User: I have a nanobody aimed at a DUF3263 domain-containing protein from Corynebacterium nuruki.

Target: MVDLTDRERAMLEFEHAWWHTEGAKEEEIRRRFGVEPVRYFQQLNRLIERPEAAAADPVLVRTLLARRDDA

Starting nanobody: QVQLQESGGGLVQAGGSLRLSCAASGRGFSGYSMGWFRKAPGKEREFVAAIMSSSGSIYYADSVKGRFAFSRDNAKNTVYLQMNSLKPEDTAVYYCVALRFASGPGYYVISKEYWGQGTQVTVSS

Modelled complex:
């Protein structure tokens, strides 16, 4: 089991923040993580499936997984 | 569910242009972010362009800015990638993707990724 990187931990922490607009979150993603928003969310989507992420932040990971659209 | 069908790929000389199309069907793609990624031999899959449904903003990879133009026709449930000034390094299989990433204030919505089968773009020197 590979531990989370500092970047991955920062992504989980970042998801606790609350944003008034989606545009504001997207701009901060670019500034803080250096990637386009679509890449960030793909990375987050993969990250929350890892046991290491659930171990690091079980409530957040459970919440995000429960809100995914699996239609 | 969303089903994606790409078209418009082919062989083109350097400096030329191609327009890729991606038609979405099934549930429709209202509420989905749509985009293009590409995979060249020996390279990792690379982001090209996308529109974020949450903000309506269009984002491009630095390597294609000013040369590629993304557009969307909601009436036809289709997105396009106009590729101009093509270079041999643009050679790749181009994939259309439909993603639902939106998180509104107080919400987190992270969705499935739907990928097309890809269309080959080959740019000869």
């Amino acid at each position: 089991m590979v531990d989370l990187t500092d970047r991955e931990r920062a992504m989980l922490e970042f998801e606790h923040a609350w944003w008034h607009t989606e545009g504001a979150k997207e701009e901060e993603i670019r500034r803080r993580f250096g990637v386009e928003p679509v890449r960030y969310f793909q990375q987050l989507n993969r990250l929350i499936e890892r046991p290491e992420a659930a171990a690091a932040d079980p409530v957040l990971v459970r919440t995000l997984l429960a809100r995914r659209d699996d239609a | 569910q969303v089903q994606l069908q790409e078209s418009g790929g082919g062989l083109v000389q350097a400096g030329g242009s191609l327009r890729l199309s991606c038609a979405a069907s099934g549930r429709g793609f209202s509420g989905y972010s749509m985009g293009w990624f590409r995979k060249a031999p020996g390279k990792e899959r690379e982001f090209v362009a996308a529109i974020m449904s949450s903000s309506g903003s269009i984002y491009y990879a630095d390597s294609v800015k000013g040369r590629f133009a993304f557009s969307r026709d909601n009436a036809k449930n289709t997105v396009y990638l106009q590729m101009n000034s093509l270079k041999p390094e643009d050679t790749a299989v181009y994939y259309c993707v439909a993603l639902r990433f939106a998180s509104g204030p107080g919400y987190y919505v992270i969705s499935k990724e739907y990928w097309g089968q890809g269309t080959q773009v080959t740019v000869s020197s």

Numbering runs sequentially along each chain. How does this design sit?

Reply: All structures and binding outcomes here are computed, and none comes from an experiment. The nanobody's framework residues F37 and F47 cover target V38 and R39. In CDR2, M52 fills a nonpolar patch around target P37 and F41, while S54, S55 and Y59 hydrogen-bond to target E26. CDR3 reaches across to target Q42 and R67, with salt bridges from R100 to target D69 and E113 to target R46. The best design at any point is the baseline.

User: How does M52R with V109I stack up against the baseline?

Reply: Behind it in predicted binding, with no reliable pose. Binder M52 lies against target E26, P37, V38 and F41, and V109 grazes target R67. Arginine may be too polar for that mostly greasy patch, but the two edits can't be separated.

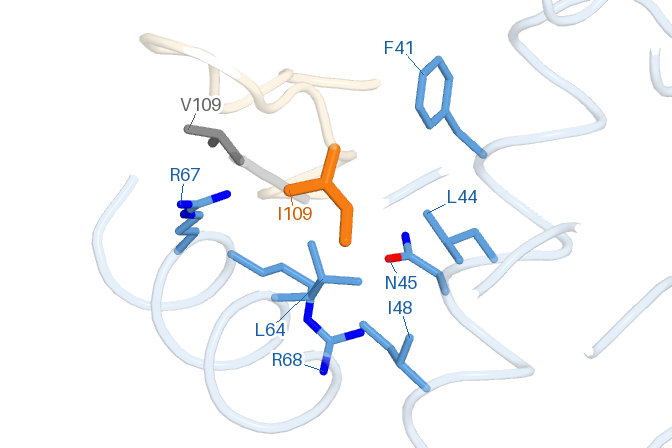
V109I near target L64, R67 and R68, with the old side chain gray, the new one orange and target residues blue. Dashes in these pictures mark polar contacts in a single prediction; some don't hold up in repeat predictions, and the text doesn't count them.

User: Does E113N gain or lose affinity?

Reply: It is predicted to lose a great deal. Neutral asparagine cannot keep the salt bridge to target R46, a likely cause, though the variant's own placement is uncertain.

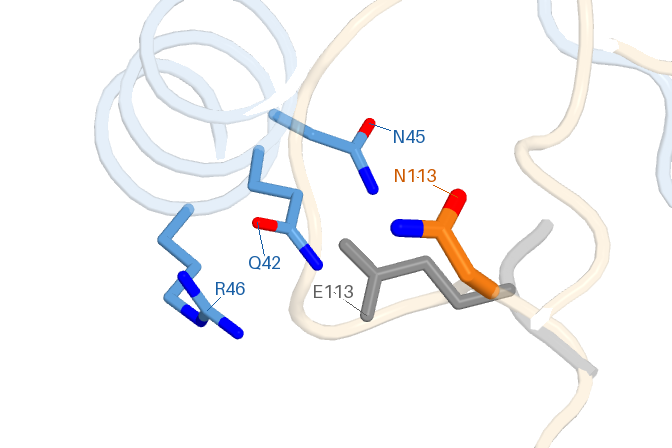
E113N laid onto the baseline pose, near target Q42, N45 and R46.

User: What happens to affinity with L99P and P105S?

Reply: Modelled affinity falls sharply, and no clear pose emerges. Binder L99 rests on target Q42, while P105 only brushes target W18. Moving a proline from one site to another could reshape CDR3, and either edit may be responsible.

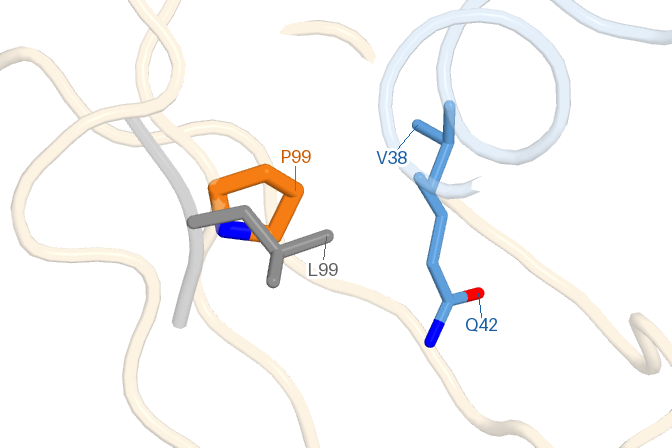
L99P beside target V38 and Q42.

User: How does L99E with S103A compare?

Reply: It trails the baseline in the predictions, without a dependable pose. Glutamate puts a charge where leucine meets target Q42, and alanine removes a hydroxyl that skims target E22. I suspect the lost leucine packing, but it isn't isolated.

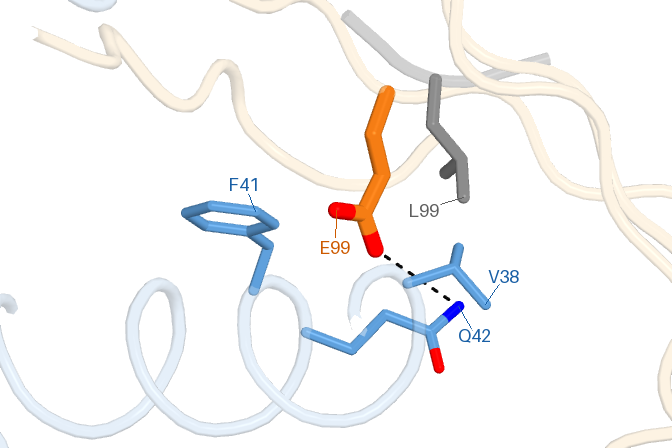
L99E among target V38, F41 and Q42.

User: Tell me whether Y59L gains or loses.

Reply: It loses predicted affinity. The tyrosine hydrogen-bonds to target E26 and lies across target R30, E36 and P37. Leucine lacks both hydroxyl and flat ring, which probably matters, although its own contacts are unresolved.

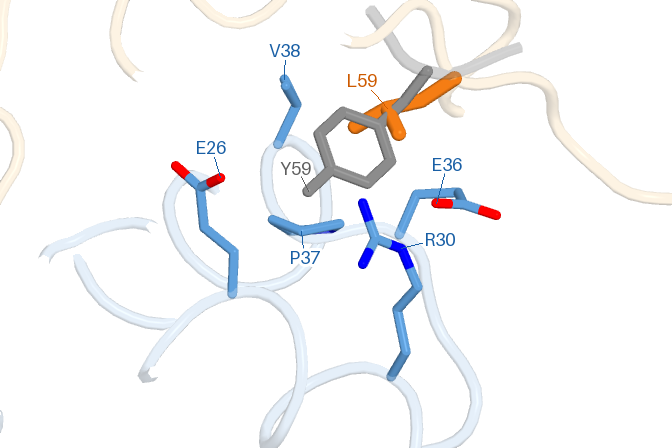
Y59L near target E26, R30, E36 and P37.

User: What does E113S do to affinity?

Reply: Computed affinity drops steeply, and the pose is unsettled. Serine, like asparagine, gives up the charge facing target R46, suggesting that polarity alone isn't enough in this baseline.

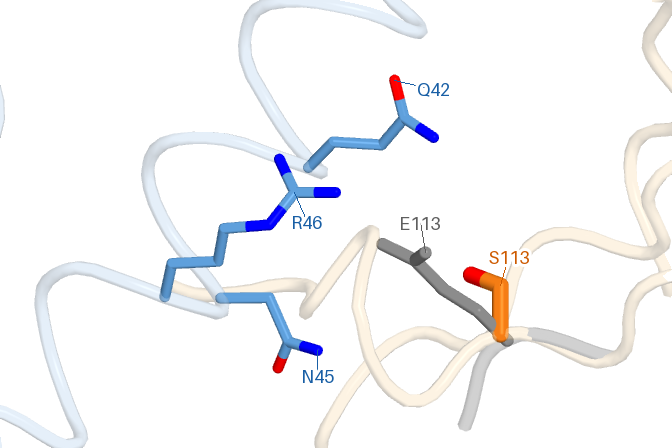
E113S laid onto the baseline pose, near target Q42, N45 and R46.

User: Where does I110K stand?

Reply: Behind the baseline in predicted binding, with no firm placement. The isoleucine nestles against target N45 and R68. Lysine would bring positive charge near that arginine, so repulsion is plausible.

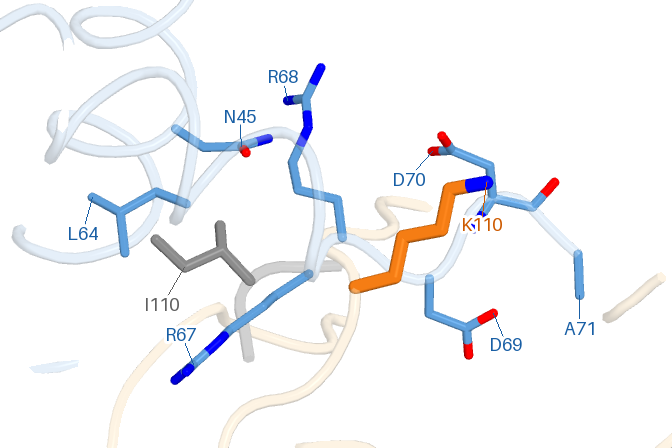
I110K laid onto the baseline pose, near target N45, R67 and R68.

User: Is Y114P a gain or a loss?

Reply: A large predicted loss, with no trustworthy pose. Binder Y114 has no lasting target contact, so contacts don't explain it. Proline may distort the base of CDR3.

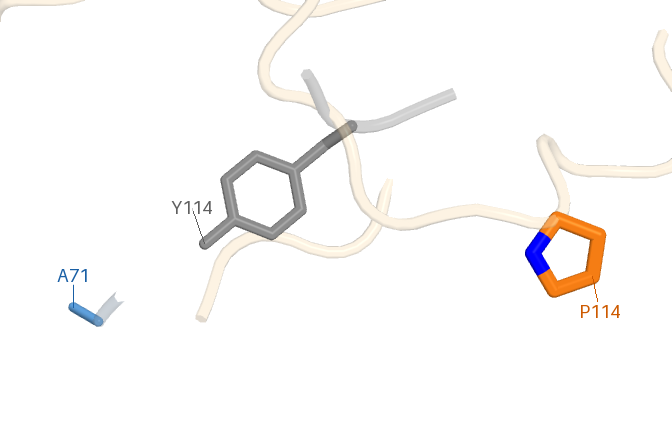
Y114P laid onto the baseline pose, with target A71.

User: What happens when V109D goes in?

Reply: Expected affinity falls, and the binding mode is unclear. Valine only grazes target R67. Aspartate might seem a natural partner for that arginine, but nothing shows such a pair forming.

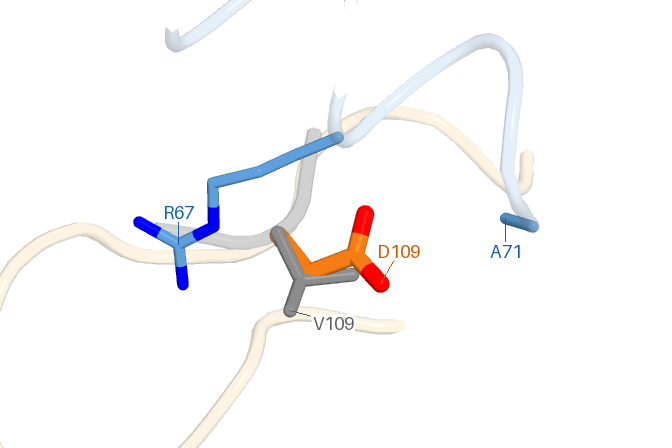
V109D near target R67 and A71.

User: How does M52L measure up?

Reply: It comes out behind in the predictions and isn't reliably placed. Leucine stays nonpolar but is branched. Methionine's slender, flexible chain may fit between target E26, P37, V38 and F41 in a way neither leucine nor arginine can.

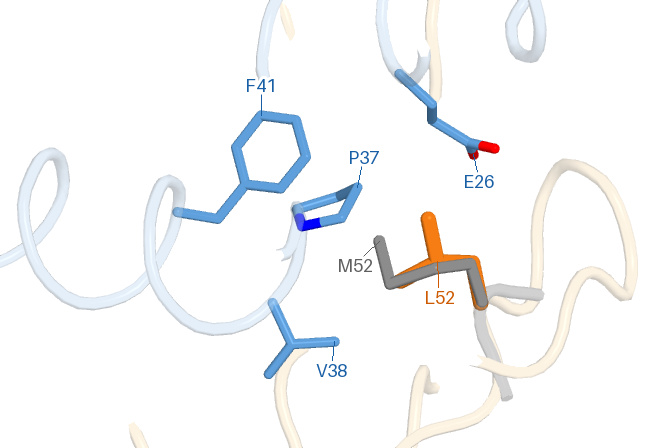
M52L among target E26, P37, V38 and F41.

User: Does G106K gain or lose affinity?

Reply: It gains greatly in predicted affinity and becomes the baseline. Glycine brushes target W18, and lysine only brushes target E15, so direct contact explains little. Next door, binder Y107 now settles on target L60 and T63, suggesting that replacing flexible glycine rearranges CDR3. Binder A50 leaves target V38, and the salt bridge from E113 to target R46 goes too, so this arrangement manages without it.

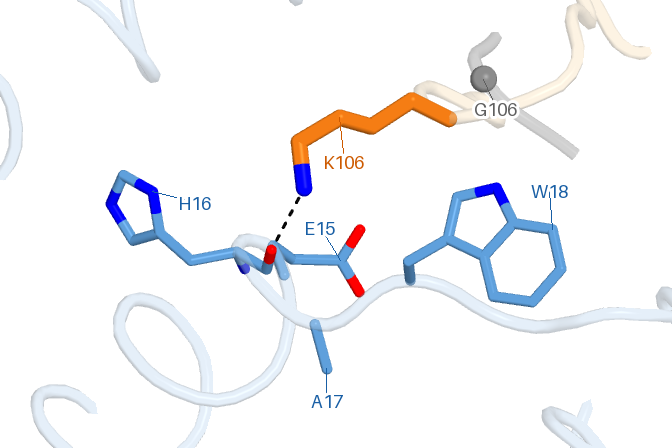
G106K near target E15, H16, A17 and W18.

User: What happens with Y59L and R100K together?

Reply: Modelled affinity plunges, leaving no convincing pose. In this baseline, Y59 covers target R30, E36 and P37, while R100 has no steady partner. Y59L is already unfavorable alone in the starting design, but R100K may add to the damage.

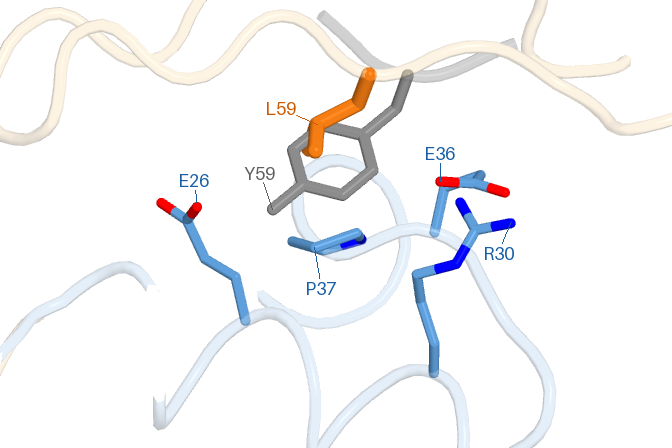
Y59L beside target E26, R30, E36 and P37.

User: How does Y108K stack up?

Reply: Ahead in predicted binding, so it carries forward. The tyrosine now sits on target F41. Lysine keeps that contact and adds a salt bridge to target E22, probably because its hydrocarbon stem and charged tip can each find a partner. Binder K106 also comes to rest on target W18.

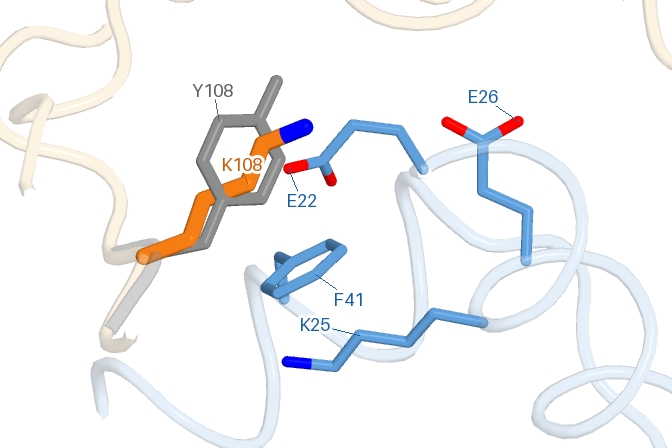
Y108K near target E22, K25, E26 and F41.

User: Tell me whether S57N with L99I gains or loses.

Reply: It gains computed affinity, and both edits join the baseline. Serine 57 hardly reaches target E26, whereas the longer asparagine hydrogen-bonds to it, though binder S54 loses its own bond there. At 99, leucine's packing on target V38 gives way to light contact with V38 and Q42. The new bond may help, but neither edit is tested alone.

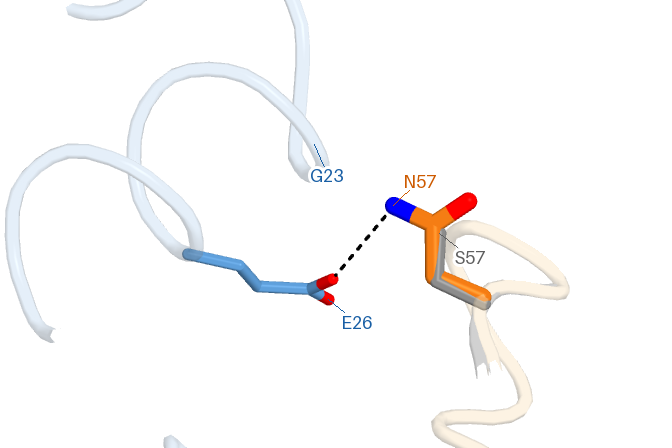
S57N near target G23 and E26.

User: What do S55I and K106L do to affinity?

Reply: Predicted affinity falls. Binder S55 gives up its hydrogen bond to target E26. K106, which in this baseline lies on target H16 and bonds to its backbone, becomes a leucine that merely skims target E15 and W18. Binder S54 trades packing on target E22 for a hydrogen bond, and S111 meets target R68, but these apparently don't compensate. Either edit could be the costly one.

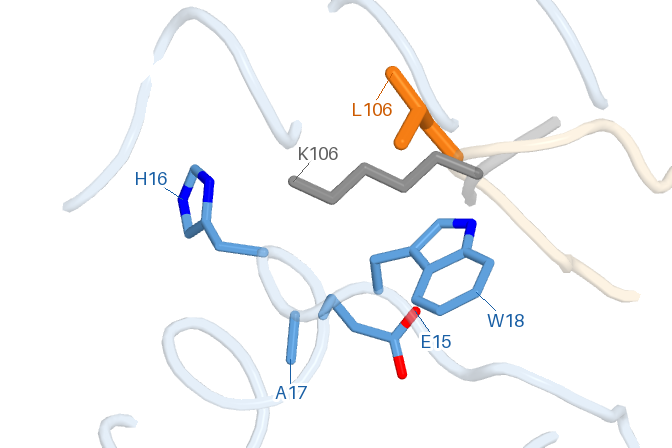
K106L near target E15, H16, A17 and W18.

User: How does F29I with K106Q compare?

Reply: This candidate is predicted to bind better and becomes the baseline. Position 29, in CDR1, has no steady target contact before or after. Glutamine 106 exchanges lysine's hold on target H16 for packing on target W18, while binder S55 and S111 gain contact with target E22 and R68, respectively. A positive charge at 106 seems dispensable, though F29I could contribute indirectly.

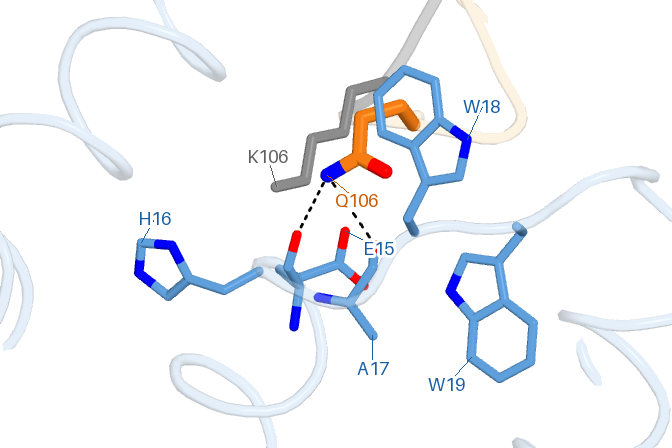
K106Q near target E15, H16, W18 and W19.

User: Does I99S gain or lose?

Reply: It loses heavily in the predictions and has no secure pose. Isoleucine touches target V38 and Q42 only lightly, so contacts hardly explain the size of the drop. With proline and glutamate also in losing candidates, a bulky aliphatic residue here may support CDR3's shape.

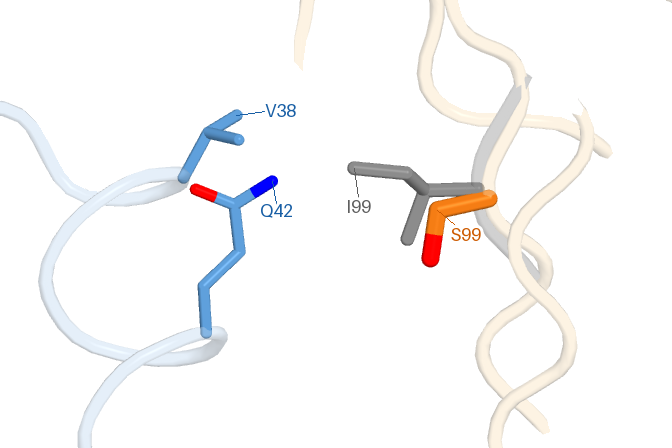
I99S laid onto the baseline pose, near target V38 and Q42.

User: Which design is best overall?

Reply: The one carrying F29I, S57N, L99I, G106Q and Y108K. Its predicted binding is far better than the start's, and its interface is modelled with confidence.

Its sequence: QVQLQESGGGLVQAGGSLRLSCAASGRGISGYSMGWFRKAPGKEREFVAAIMSSSGNIYYADSVKGRFAFSRDNAKNTVYLQMNSLKPEDTAVYYCVAIRFASGPQYKVISKEYWGQGTQVTVSS

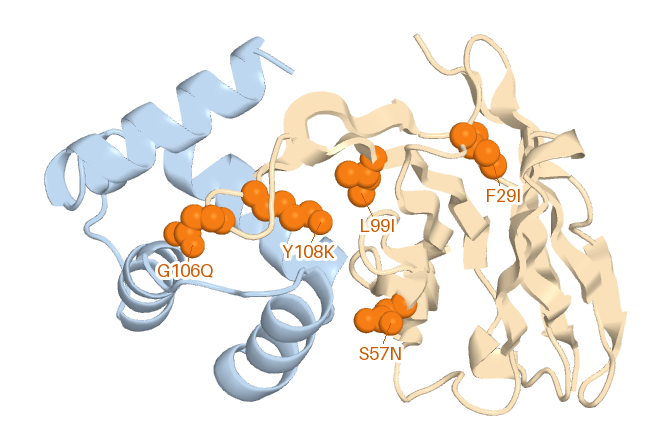
The final complex, with the target pale blue, the binder pale orange and side chains that differ from the start as orange spheres.

User: So what does this target want from a binder?

Reply: The predictions favor hydrogen-bond donors around target E26, supplied by binder S55, N57 and Y59, and a lysine at 108 to pair with target E22. They favor nonpolar cover for target F41, from binder M52, F101, I110 and the stem of K108, with framework F37 over target V38 and R39. Along CDR3, Q106 rests on target W18, and aromatic Y107 spans target L60, T63, L64 and R67. Position 106 does better with lysine or glutamine than with glycine, and 99 appears to need leucine or isoleucine.

The predictions disfavor replacing binder M52 or Y59, putting aspartate at 109 or lysine at 110, and introducing proline at 114 or, less certainly, 99. Removing the charge at 113 is also costly in the starting arrangement, although its salt bridge is absent from the best design.